# Reading an Interface One Change at a Time: A Minibinder Against a Putative Head Decoration Protein

The target is a putative head decoration protein.

Target sequence: MVQAIYEPDDLAGNSNWDGVKPQQLWAGEYPKHTSSGKAGGASSVVYAKYEVVAYDKATDTYIKYDPAAAEGEAAGVPVGFTCQPTVGGGSIQVYDSGAPNHEALVWPASIDTFAERKAAFAYAGSNIFVARLLG

Starting binder sequence: SDKIYAYALIKDGKIVEAKELYAKSFEEAIKKGKRIFLEAKKKDPKIKSLLVFSYDDNEPGPYYVNGKKVGTSPASFGYLFKN

A model of the two together, with the target as the first chain:
């Protein structure tokens, strides 16, 4: 029985309602931490569960991570990932420390390899150390 | 045997390339990464930084900036070289 993708860690309430097998969130033991705040943007802006986000100090909101953002723009610096889905203007909780399985997170389409994803958080100086479950 | 590392090239604060790098040690990976970085800078002088890191190891390891250890990484080694 090889169904243990979400079993060991932070899986209460997570489901595979769309028929897709859930990915295990945690791939390592680095201490986990969350911060609470506000999601940026209009209510039409949707944040998925486990989506990589940036933080905009000027508005005191978590915002979409944009790897194409200009140097110095807050959107270009990933700070963590969402604990639950939300929309702009809503409440948000963000994991800002831990060693998640990179495949369990939601990334911008342009960041689709492990090397890119690990480099993004490492270059940001983040306490998020994405890892692989294999290898 | 070889381990899997990776490098990232940074231009204007953005990762413009990140790929696997096979080496027998982190020290060898850094040397290989530096060669790649220098060649890339010849083609695009705005590439100012290189990050080299472990791909497969989930053990804590040293994190370096410009040759100086500044901390540890719980899931990888890290070496950031800024121009």
């Amino acid at each position: 029985m090889v169904q243990a993708i979400y079993e060991p860690d932070d899986l209460a309430g997570n489901s595979n309602w769309d028929g897709v097998k859930p990915q295990q969130l945690w791939a390592g033991e680095y201490p986990k931490h969350t911060s609470s705040g506000k999601a940026g943007g209009a209510s039409s802006v949707v944040y998925a569960k486990y989506e990589v986000v940036a933080y905009d100090k000027a508005t005191d909101t978590y915002i979409k991570y944009d790897p194409a953002a200009a140097e110095g723009e807050a959107a270009g610096v990933p700070v963590g990932f969402t604990c639950q889905p939300t929309v702009g203007g809503g409440s948000i909780q963000v994991y800002d420390s831990g060693a998640p399985n990179h495949e369990a997170l939601v990334w911008p389409a342009s960041i689709d390899t492990f090397a890119e994803r690990k480099a993004a958080f490492a270059y940001a100086g983040s306490n998020i150390f994405v890892a692989r479950l294999l290898g | 045997s070889d381990k899997i590392y990776a490098y990232a090239l940074i231009k204007d604060g953005k990762i413009v390339e990140a790929k696997e790098l096979y080496a027998k040690s982190f020290e060898e990976a850094i040397k290989k990464g530096k060669r790649i970085f220098l060649e890339a800078k010849k083609k695009d002088p705005k590439i100012k930084s290189l990050l080299v890191f472990s791909y497969d190891d989930n053990e804590p390891g040293p994190y370096y900036v410009n040759g100086k250890k500044v901390g540890t990484s719980p899931a990888s080694f890290g070496y950031l070289f800024k121009n």

All structures and outcomes below were computed, not measured, so real experiments could disagree with them.

## Round 1: D12K

The first round changed D12K in the starting design, which served as the parent, and was predicted to leave the stability of the complex about the same. D12 sits in a binder loop, where its negative charge lay near the like charge of target E71. K12 packed against E71 instead, while L51 of the binder lost its packing on target A122. Relief of the charge clash may have been offset by that loss. The parent stayed as it was.

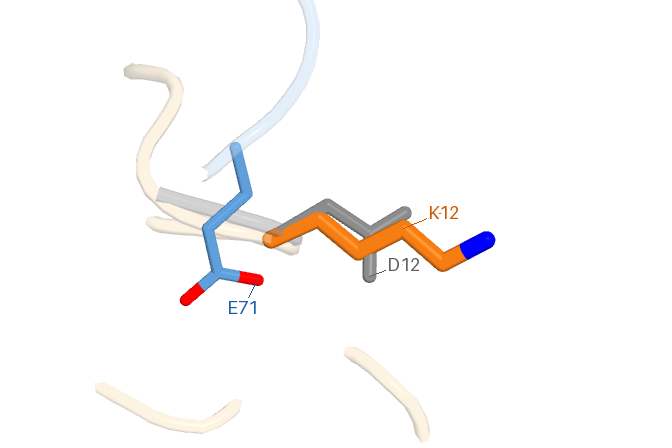
Close-up of D12K beside target E71, with the old side chain in gray, the new one in orange and the target's residues in blue. Dashes in these pictures mark polar contacts in a single prediction; a bond that most other predictions lack is treated as absent in the text.

## Round 2: A6V + P74D

This round paired A6V, on strand 1, with P74D, in a loop, and the pair was predicted to destabilize the complex. In the parent, A6 only grazed target A115, while P74 packed on target Y30. The model gave no reliable placement for the variant, so its new contacts are unknown. A charged aspartate probably suits the face of Y30 less well than proline, but the two changes were not separated. The parent was kept.

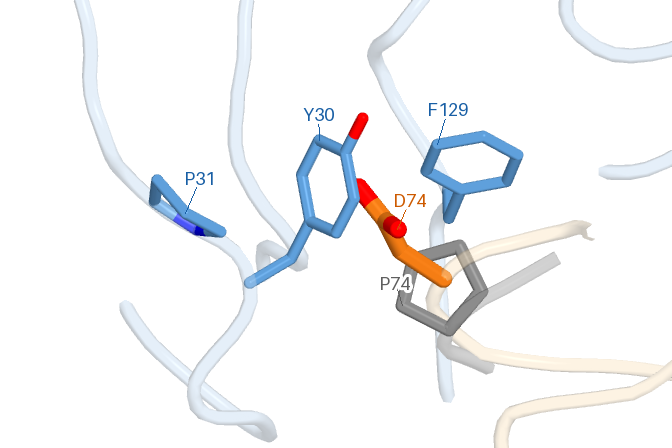
Close-up of P74D, laid onto the parent's pose, near target Y30, P31 and F129.

## Round 3: I15E + S54E + Y55W

Three changes came together here, I15E, S54E and Y55W, and they were predicted to destabilize the complex strongly. I15, on strand 2, packed on target A119 and A120. S54 made slight contact with target K118, and Y55 packed on target F114, A115 and R132. No dependable pose came back for the variant. A charge at position 15 would be expected to sit badly against two alanines, though any of the three changes could have contributed. The parent carried on unchanged.

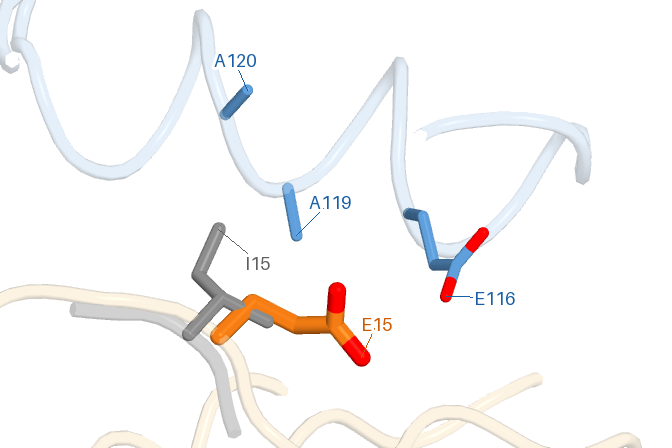
Close-up of I15E near target E116, A119 and A120.

## Round 4: A18H + Y63M

A18H and Y63M were tried together, and the complex was predicted to be destabilized. A18, on strand 2, packed on target A115 and E116; Y63, on strand 4, made only a fleeting contact with target A122. The variant's position could not be modelled with confidence. Histidine is much larger than alanine and may have been too big for a close contact, but the contacts cannot rule out a part for Y63M. The parent remained in place.

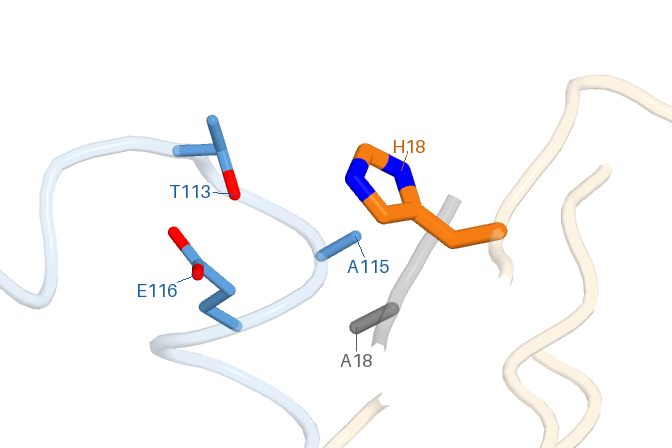
Close-up of A18H near target T113, A115 and E116.

## Round 5: D56N

D56N, a single change in a loop, was predicted to make no real difference to the stability of the complex. D56 formed a salt bridge with target R132. Asparagine, nearly the same size but uncharged, gave that up and lightly touched target L134. The salt bridge therefore seems to have added little in this model. The change was not carried forward.

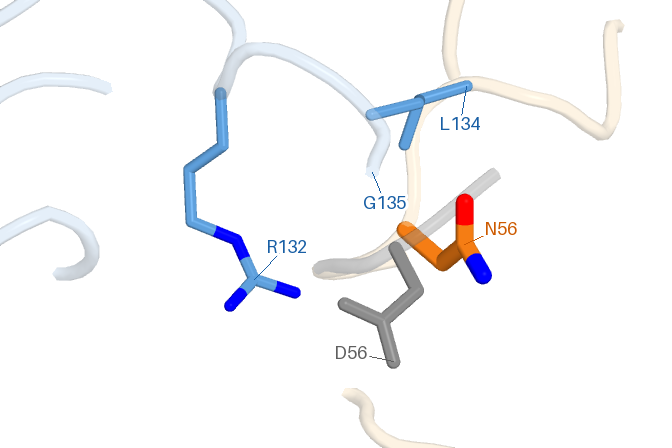
Close-up of D56N near target R132, L134 and G135.

## Round 6: K14W + I15E + S73A

K14W, I15E and S73A were combined, and the result was predicted to be strongly destabilizing. K14, on strand 2, reached the backbone of target A68 with a side-chain hydrogen bond and packed on target A68 and A70. Its neighbor I15 covered target A119 and A120, and S73 packed on target F129. The variant had no trustworthy pose. I15E again put a charge where the parent had a nonpolar contact, which may have hurt, but the round cannot divide the blame. The parent did not change.

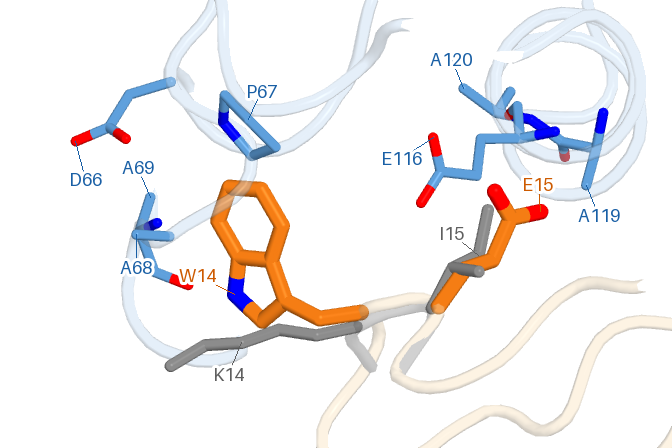
Close-up of K14W and I15E, laid onto the parent's pose, near target D66, P67, A68, A69, E116, A119 and A120.

## Round 7: K14M + L51I

K14M and L51I together were predicted to neither stabilize nor destabilize the complex appreciably. M14 kept its packing on target A68 but lost the hydrogen bond and the contact with A70. On strand 3, L51 had packed on target A119 and A122; I51 packed on target Y123 instead. Nearby, the backbones of binder D12 and target E71 became hydrogen-bonded, the backbone of binder G13 also bonded to E71, and D12's like-charge contact disappeared. These gains may have balanced the losses. The parent was retained.

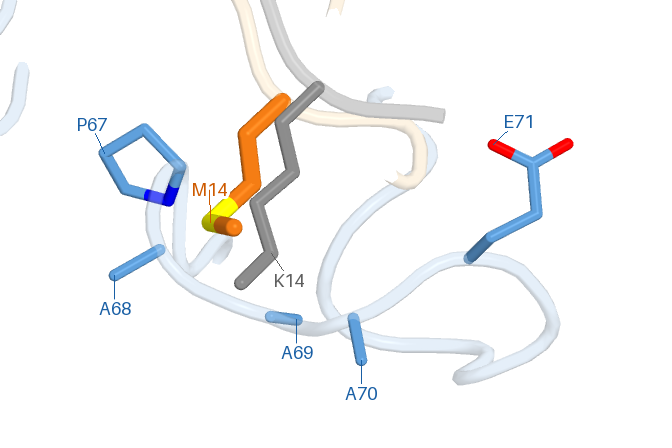
Close-up of K14M near target P67, A68, A69, A70 and E71.

## Round 8: F53W + Y55L + P74V

This round joined F53W, Y55L and P74V, and it was predicted to destabilize the complex by a wide margin. All three parent residues packed on the target: F53, on strand 3, on K118 and A119; Y55 on F114, A115 and R132; and P74 on Y30. No reliable placement was found for the variant. Replacing three packing residues at once may have disturbed too much of the surface, and nothing here shows which replacement mattered most. The parent held its place.

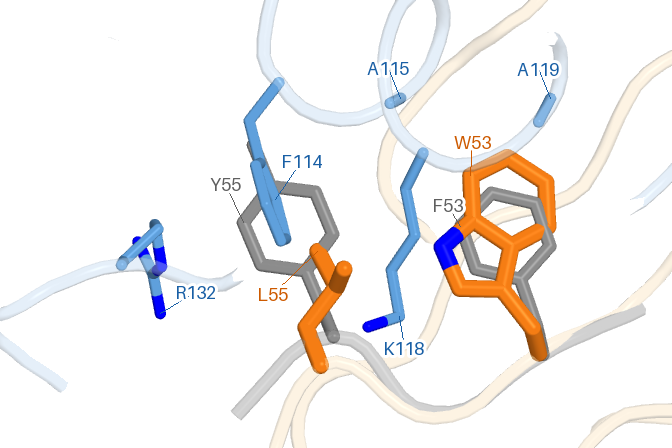
Close-up of F53W and Y55L, laid onto the parent's pose, near target F114, A115, K118, A119 and R132.

## Round 9: L51H + F53I + P74N

L51H, F53I and P74N were made together and were predicted to destabilize the complex. L51 had packed on target A119 and A122, F53 on target K118 and A119, and P74 on target Y30. The variant could not be placed with confidence. Polar side chains at 51 and 74 probably matched these largely nonpolar contacts less well, but the effect of F53I stayed hidden inside the group. The same parent went on.

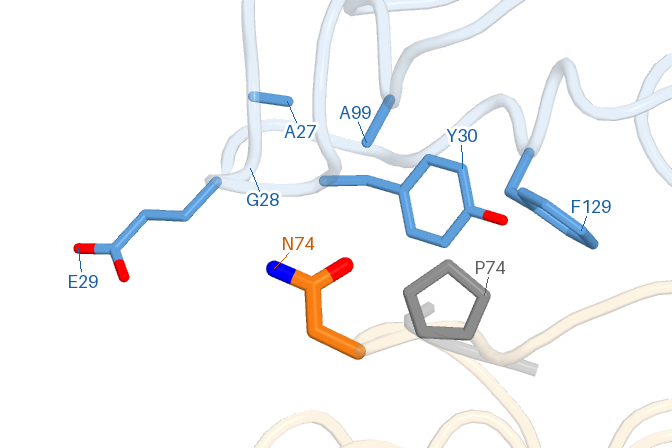
Close-up of P74N near target A27, G28, E29, Y30, A99 and F129.

## Round 10: I15W

I15W was tested alone, and it was predicted to destabilize the complex strongly. I15 packed on target A119 and A120, whereas the model found no dependable pose with W15. Tryptophan is nonpolar enough for such a surface but far bulkier than isoleucine, so size is the likely problem. The parent kept I15.

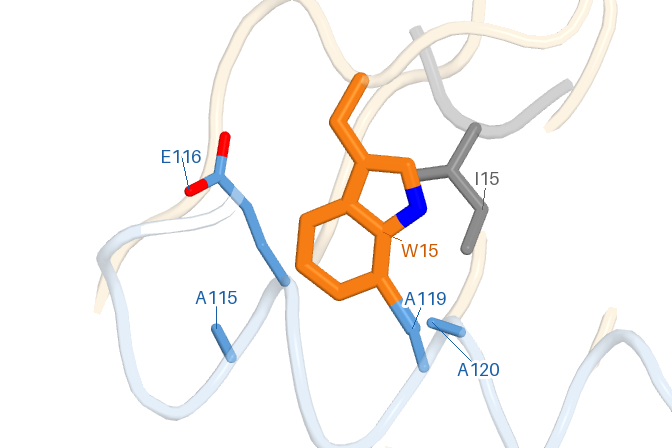
Close-up of I15W near target A115, E116, A119 and A120.

## Round 11: K14L + K19H

K14L and K19H, both on strand 2, were predicted to destabilize the complex greatly as a pair. K14 had its hydrogen bond to the backbone of target A68 and its packing on A68 and A70, while K19 only brushed target A115. No trustworthy pose emerged. Leucine is shorter than lysine or methionine and may reach the 68–70 loop less well, but K19H could also have contributed. The parent was left alone.

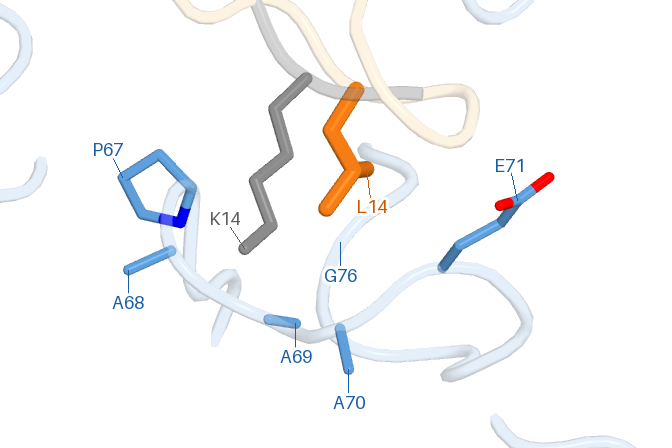
Close-up of K14L near target P67, A68, A69, A70, E71 and G76.

## Round 12: S49E

S49E, a single change on strand 3, was predicted to stabilize the complex by a large margin. S49 had no lasting contact with the target. E49 formed a hydrogen bond with target Y123 and packed on it, while K14 lost its hydrogen bond to the backbone of target A68. Glutamate's longer, polar side chain probably paid for that loss by engaging the tyrosine. S49E was carried forward into a new parent.

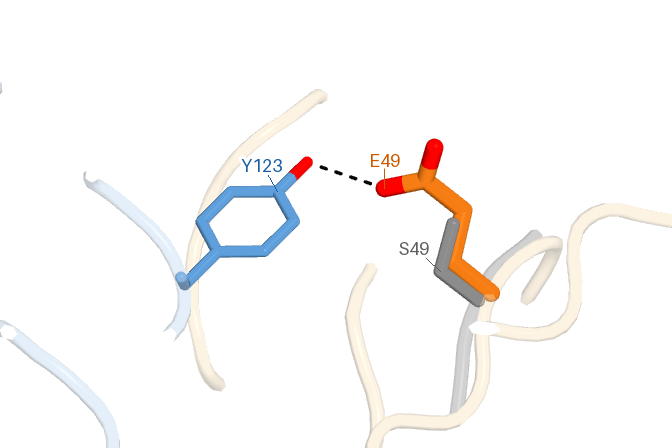
Close-up of S49E beside target Y123.

## Round 13: D12L + E49L + F53H

D12L, E49L and F53H were combined on the new parent and were predicted to destabilize the complex strongly. The binder shifted on the target. L49 lost both contacts with Y123, H53 lost its packing on K118 and A119, and L12 only skimmed E71. L51 no longer packed on A122 or Y123, and Y55 left A115. New contacts formed too: A6 with A115, L50 with A122, and a salt bridge from E20 to R132. They apparently did not compensate. Leucine cannot make a side-chain hydrogen bond to Y123, one plausible part of the loss. The parent kept E49.

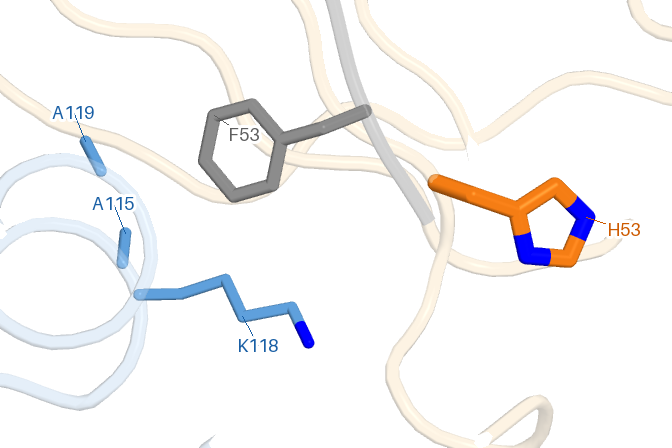
Close-up of F53H near target A115, K118 and A119.

## Round 14: E49D + F53L

E49D and F53L were paired, and the complex was predicted to be destabilized. D49 kept the hydrogen bond to target Y123 but lost the packing on it. L53 held its contacts with K118 and A119 and added A122, and L51 gained packing on A119. Since the other contacts held or grew, aspartate's shorter side chain is the likelier weakness, though the pair was never split. The parent was unchanged.

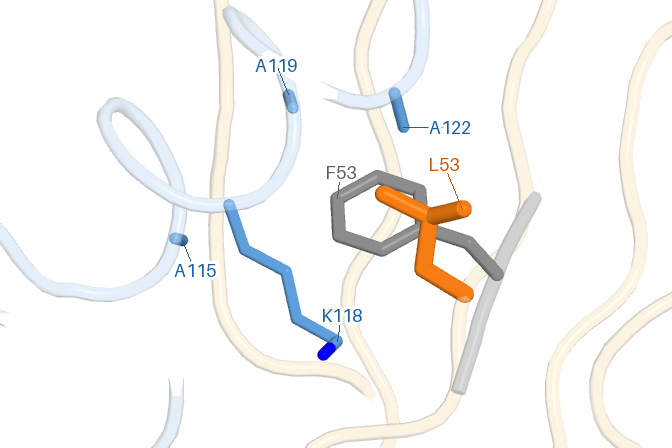
Close-up of F53L near target A115, K118, A119 and A122.

## Round 15: K14G + E20A + E49K

K14G, E20A and E49K came as a group and were predicted to destabilize the complex severely. In the parent, K14 packed on target A68, E20 slightly touched target A115, and E49 bonded to and packed on target Y123. The variant's pose was not reliable. Glycine has no side chain with which to cover A68, a likely cost, but the other two changes may have added to it. The parent stayed.

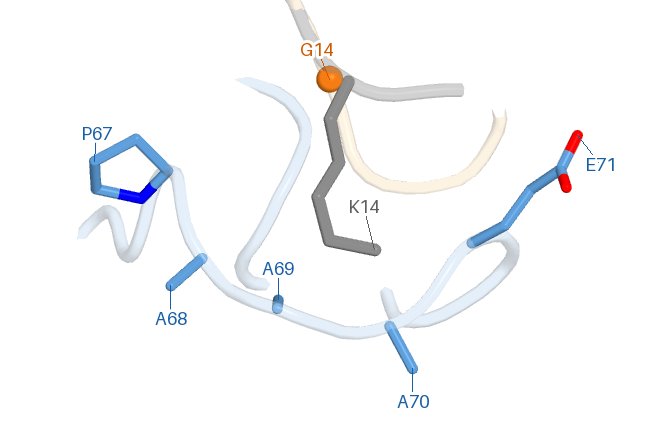
Close-up of K14G, laid onto the parent's pose, near target P67, A68, A69, A70 and E71.

## Round 16: E20Q

E20Q, a single change on strand 2, was predicted to be strongly destabilizing. E20 had only a slight contact with target A115, and Q20 had no lasting one. Losing so little does not explain so large an effect. The side chains are similar in size and differ mainly in charge, so the charge may matter in a way the contacts do not show. E20 was kept.

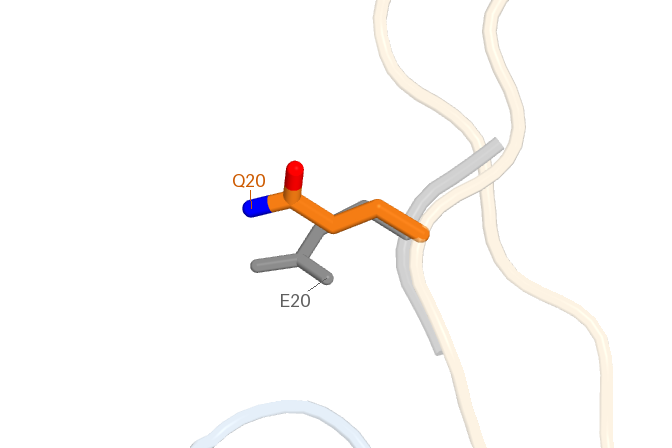
Close-up of E20Q, with no target residue near enough to be drawn.

## Round 17: E28D + G78K

E28D, on the helix, and G78K, on strand 6, were predicted to stabilize the complex together. Position 28 had no steady contact with the target before or after. K78 used its side chain to hydrogen-bond to the backbone of target A122 and also packed on that residue, where glycine had made no contact. The new lysine contacts are the likelier source of the gain, although E28D was not tested apart. Both changes joined the parent.

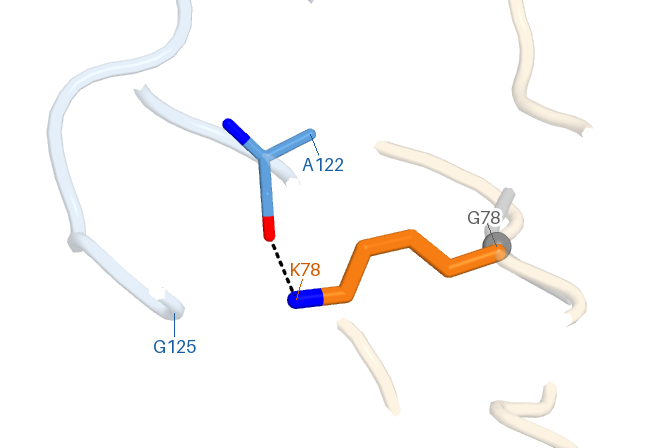
Close-up of G78K near target A122 and G125.

## Round 18: E17K + F53I + F77N

E17K, F53I and F77N were made together, and they were predicted to stabilize the complex. Neither position 17 nor position 77 touched the target steadily before or after. I53 kept F53's packing on K118 and A119 and added A122, while L51 gained packing on A119. The smaller nonpolar side chain may have fitted the helix surface better, but the two distant changes could also have helped. All three entered the parent.

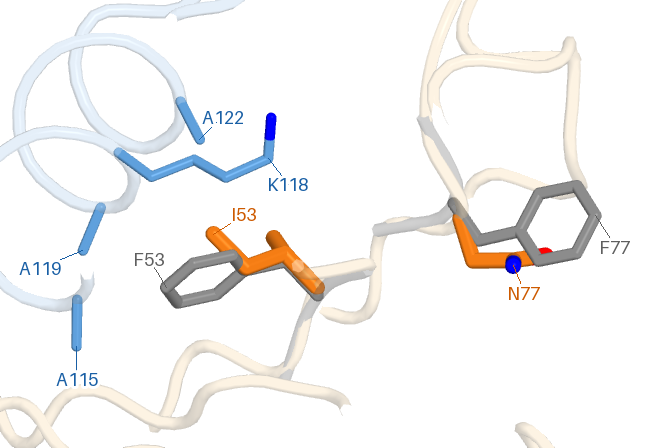
Close-up of F53I and F77N near target A115, K118, A119 and A122.

## Round 19: K14E + F37Y

K14E and F37Y were tried together and were predicted to destabilize the complex. K14 had packed on target A68; E14 made only weak contact with P67 and A68. F37, on the helix, touched nothing on the target, nor did Y37, and S76 lost its packing on target F129. The weaker hold on A68 may have been part of the cost, with F37Y's share unknown. The parent was kept.

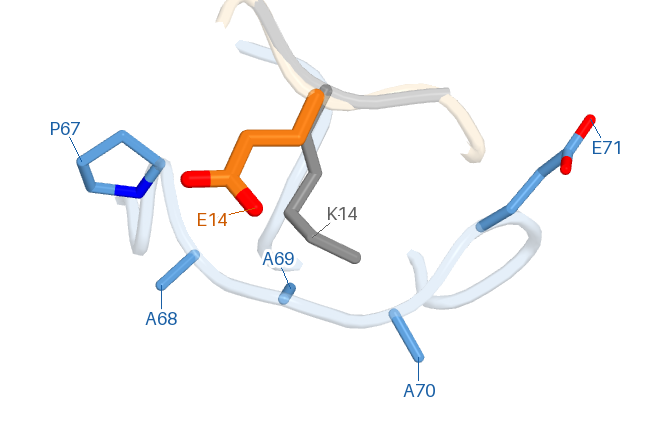
Close-up of K14E near target P67, A68, A69, A70 and E71.

## The final design

The best design was the parent left after round 18. It carries E17K, E28D, S49E, F53I, F77N and G78K, and is predicted to form a far more stable complex than the starting design.

Final binder sequence: SDKIYAYALIKDGKIVKAKELYAKSFEDAIKKGKRIFLEAKKKDPKIKELLVISYDDNEPGPYYVNGKKVGTSPASNKYLFKN

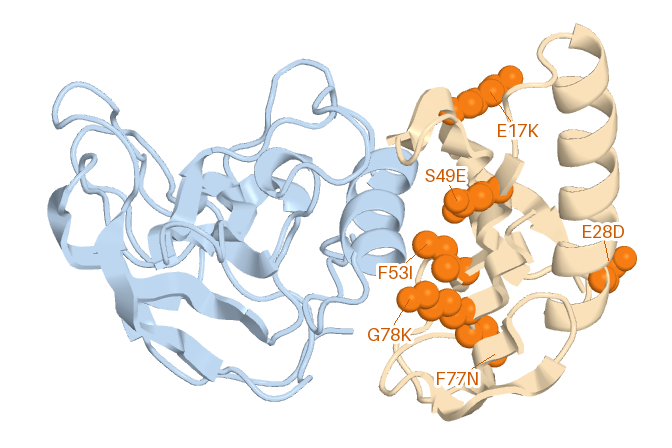
The whole final complex, with the target in pale blue, the binder in pale orange and the side chains that differ from the start as orange spheres.

## What this target wants from a binder

The predictions favor a mostly nonpolar surface against the target helix residues A115 to Y123, with a few polar contacts around it. Position 15 needs a mid-sized nonpolar side chain: isoleucine stayed, tryptophan alone was strongly unfavorable, and glutamate appeared only in failing groups. Small A18 also belongs here, though histidine was tested only with another change. At 51, leucine served well and isoleucine was tolerated in a neutral pair. At 53, isoleucine made good contacts in the final design, yet it also appeared in a losing group, so its value depends on its company or remains unproven.

Position 49 offers the clearest lesson. Glutamate can both hydrogen-bond to and pack on target Y123, and aspartate, leucine and lysine all appeared in losing groups. Lysine at 78 is a promising partner for the backbone of A122, with the caution that it arrived alongside E28D.

Around target A68, position 14 favors a long side chain. Lysine is the safest choice and methionine was tolerated, while tryptophan, leucine, glycine and glutamate all came in unfavorable combinations. Y55 and P74 are best left alone on present evidence, since every group that altered them was predicted to do worse. E20 should also be kept, even though its contacts do not reveal why.

Charge near the edge is harder to read. Replacing D12 or D56 singly changed little, so neither a relieved clash nor a lost salt bridge guarantees a shift in predicted stability. The predictions favor keeping the nonpolar core intact, then adding side chains that reach Y123 and A122, and avoiding bulk or charge at position 15.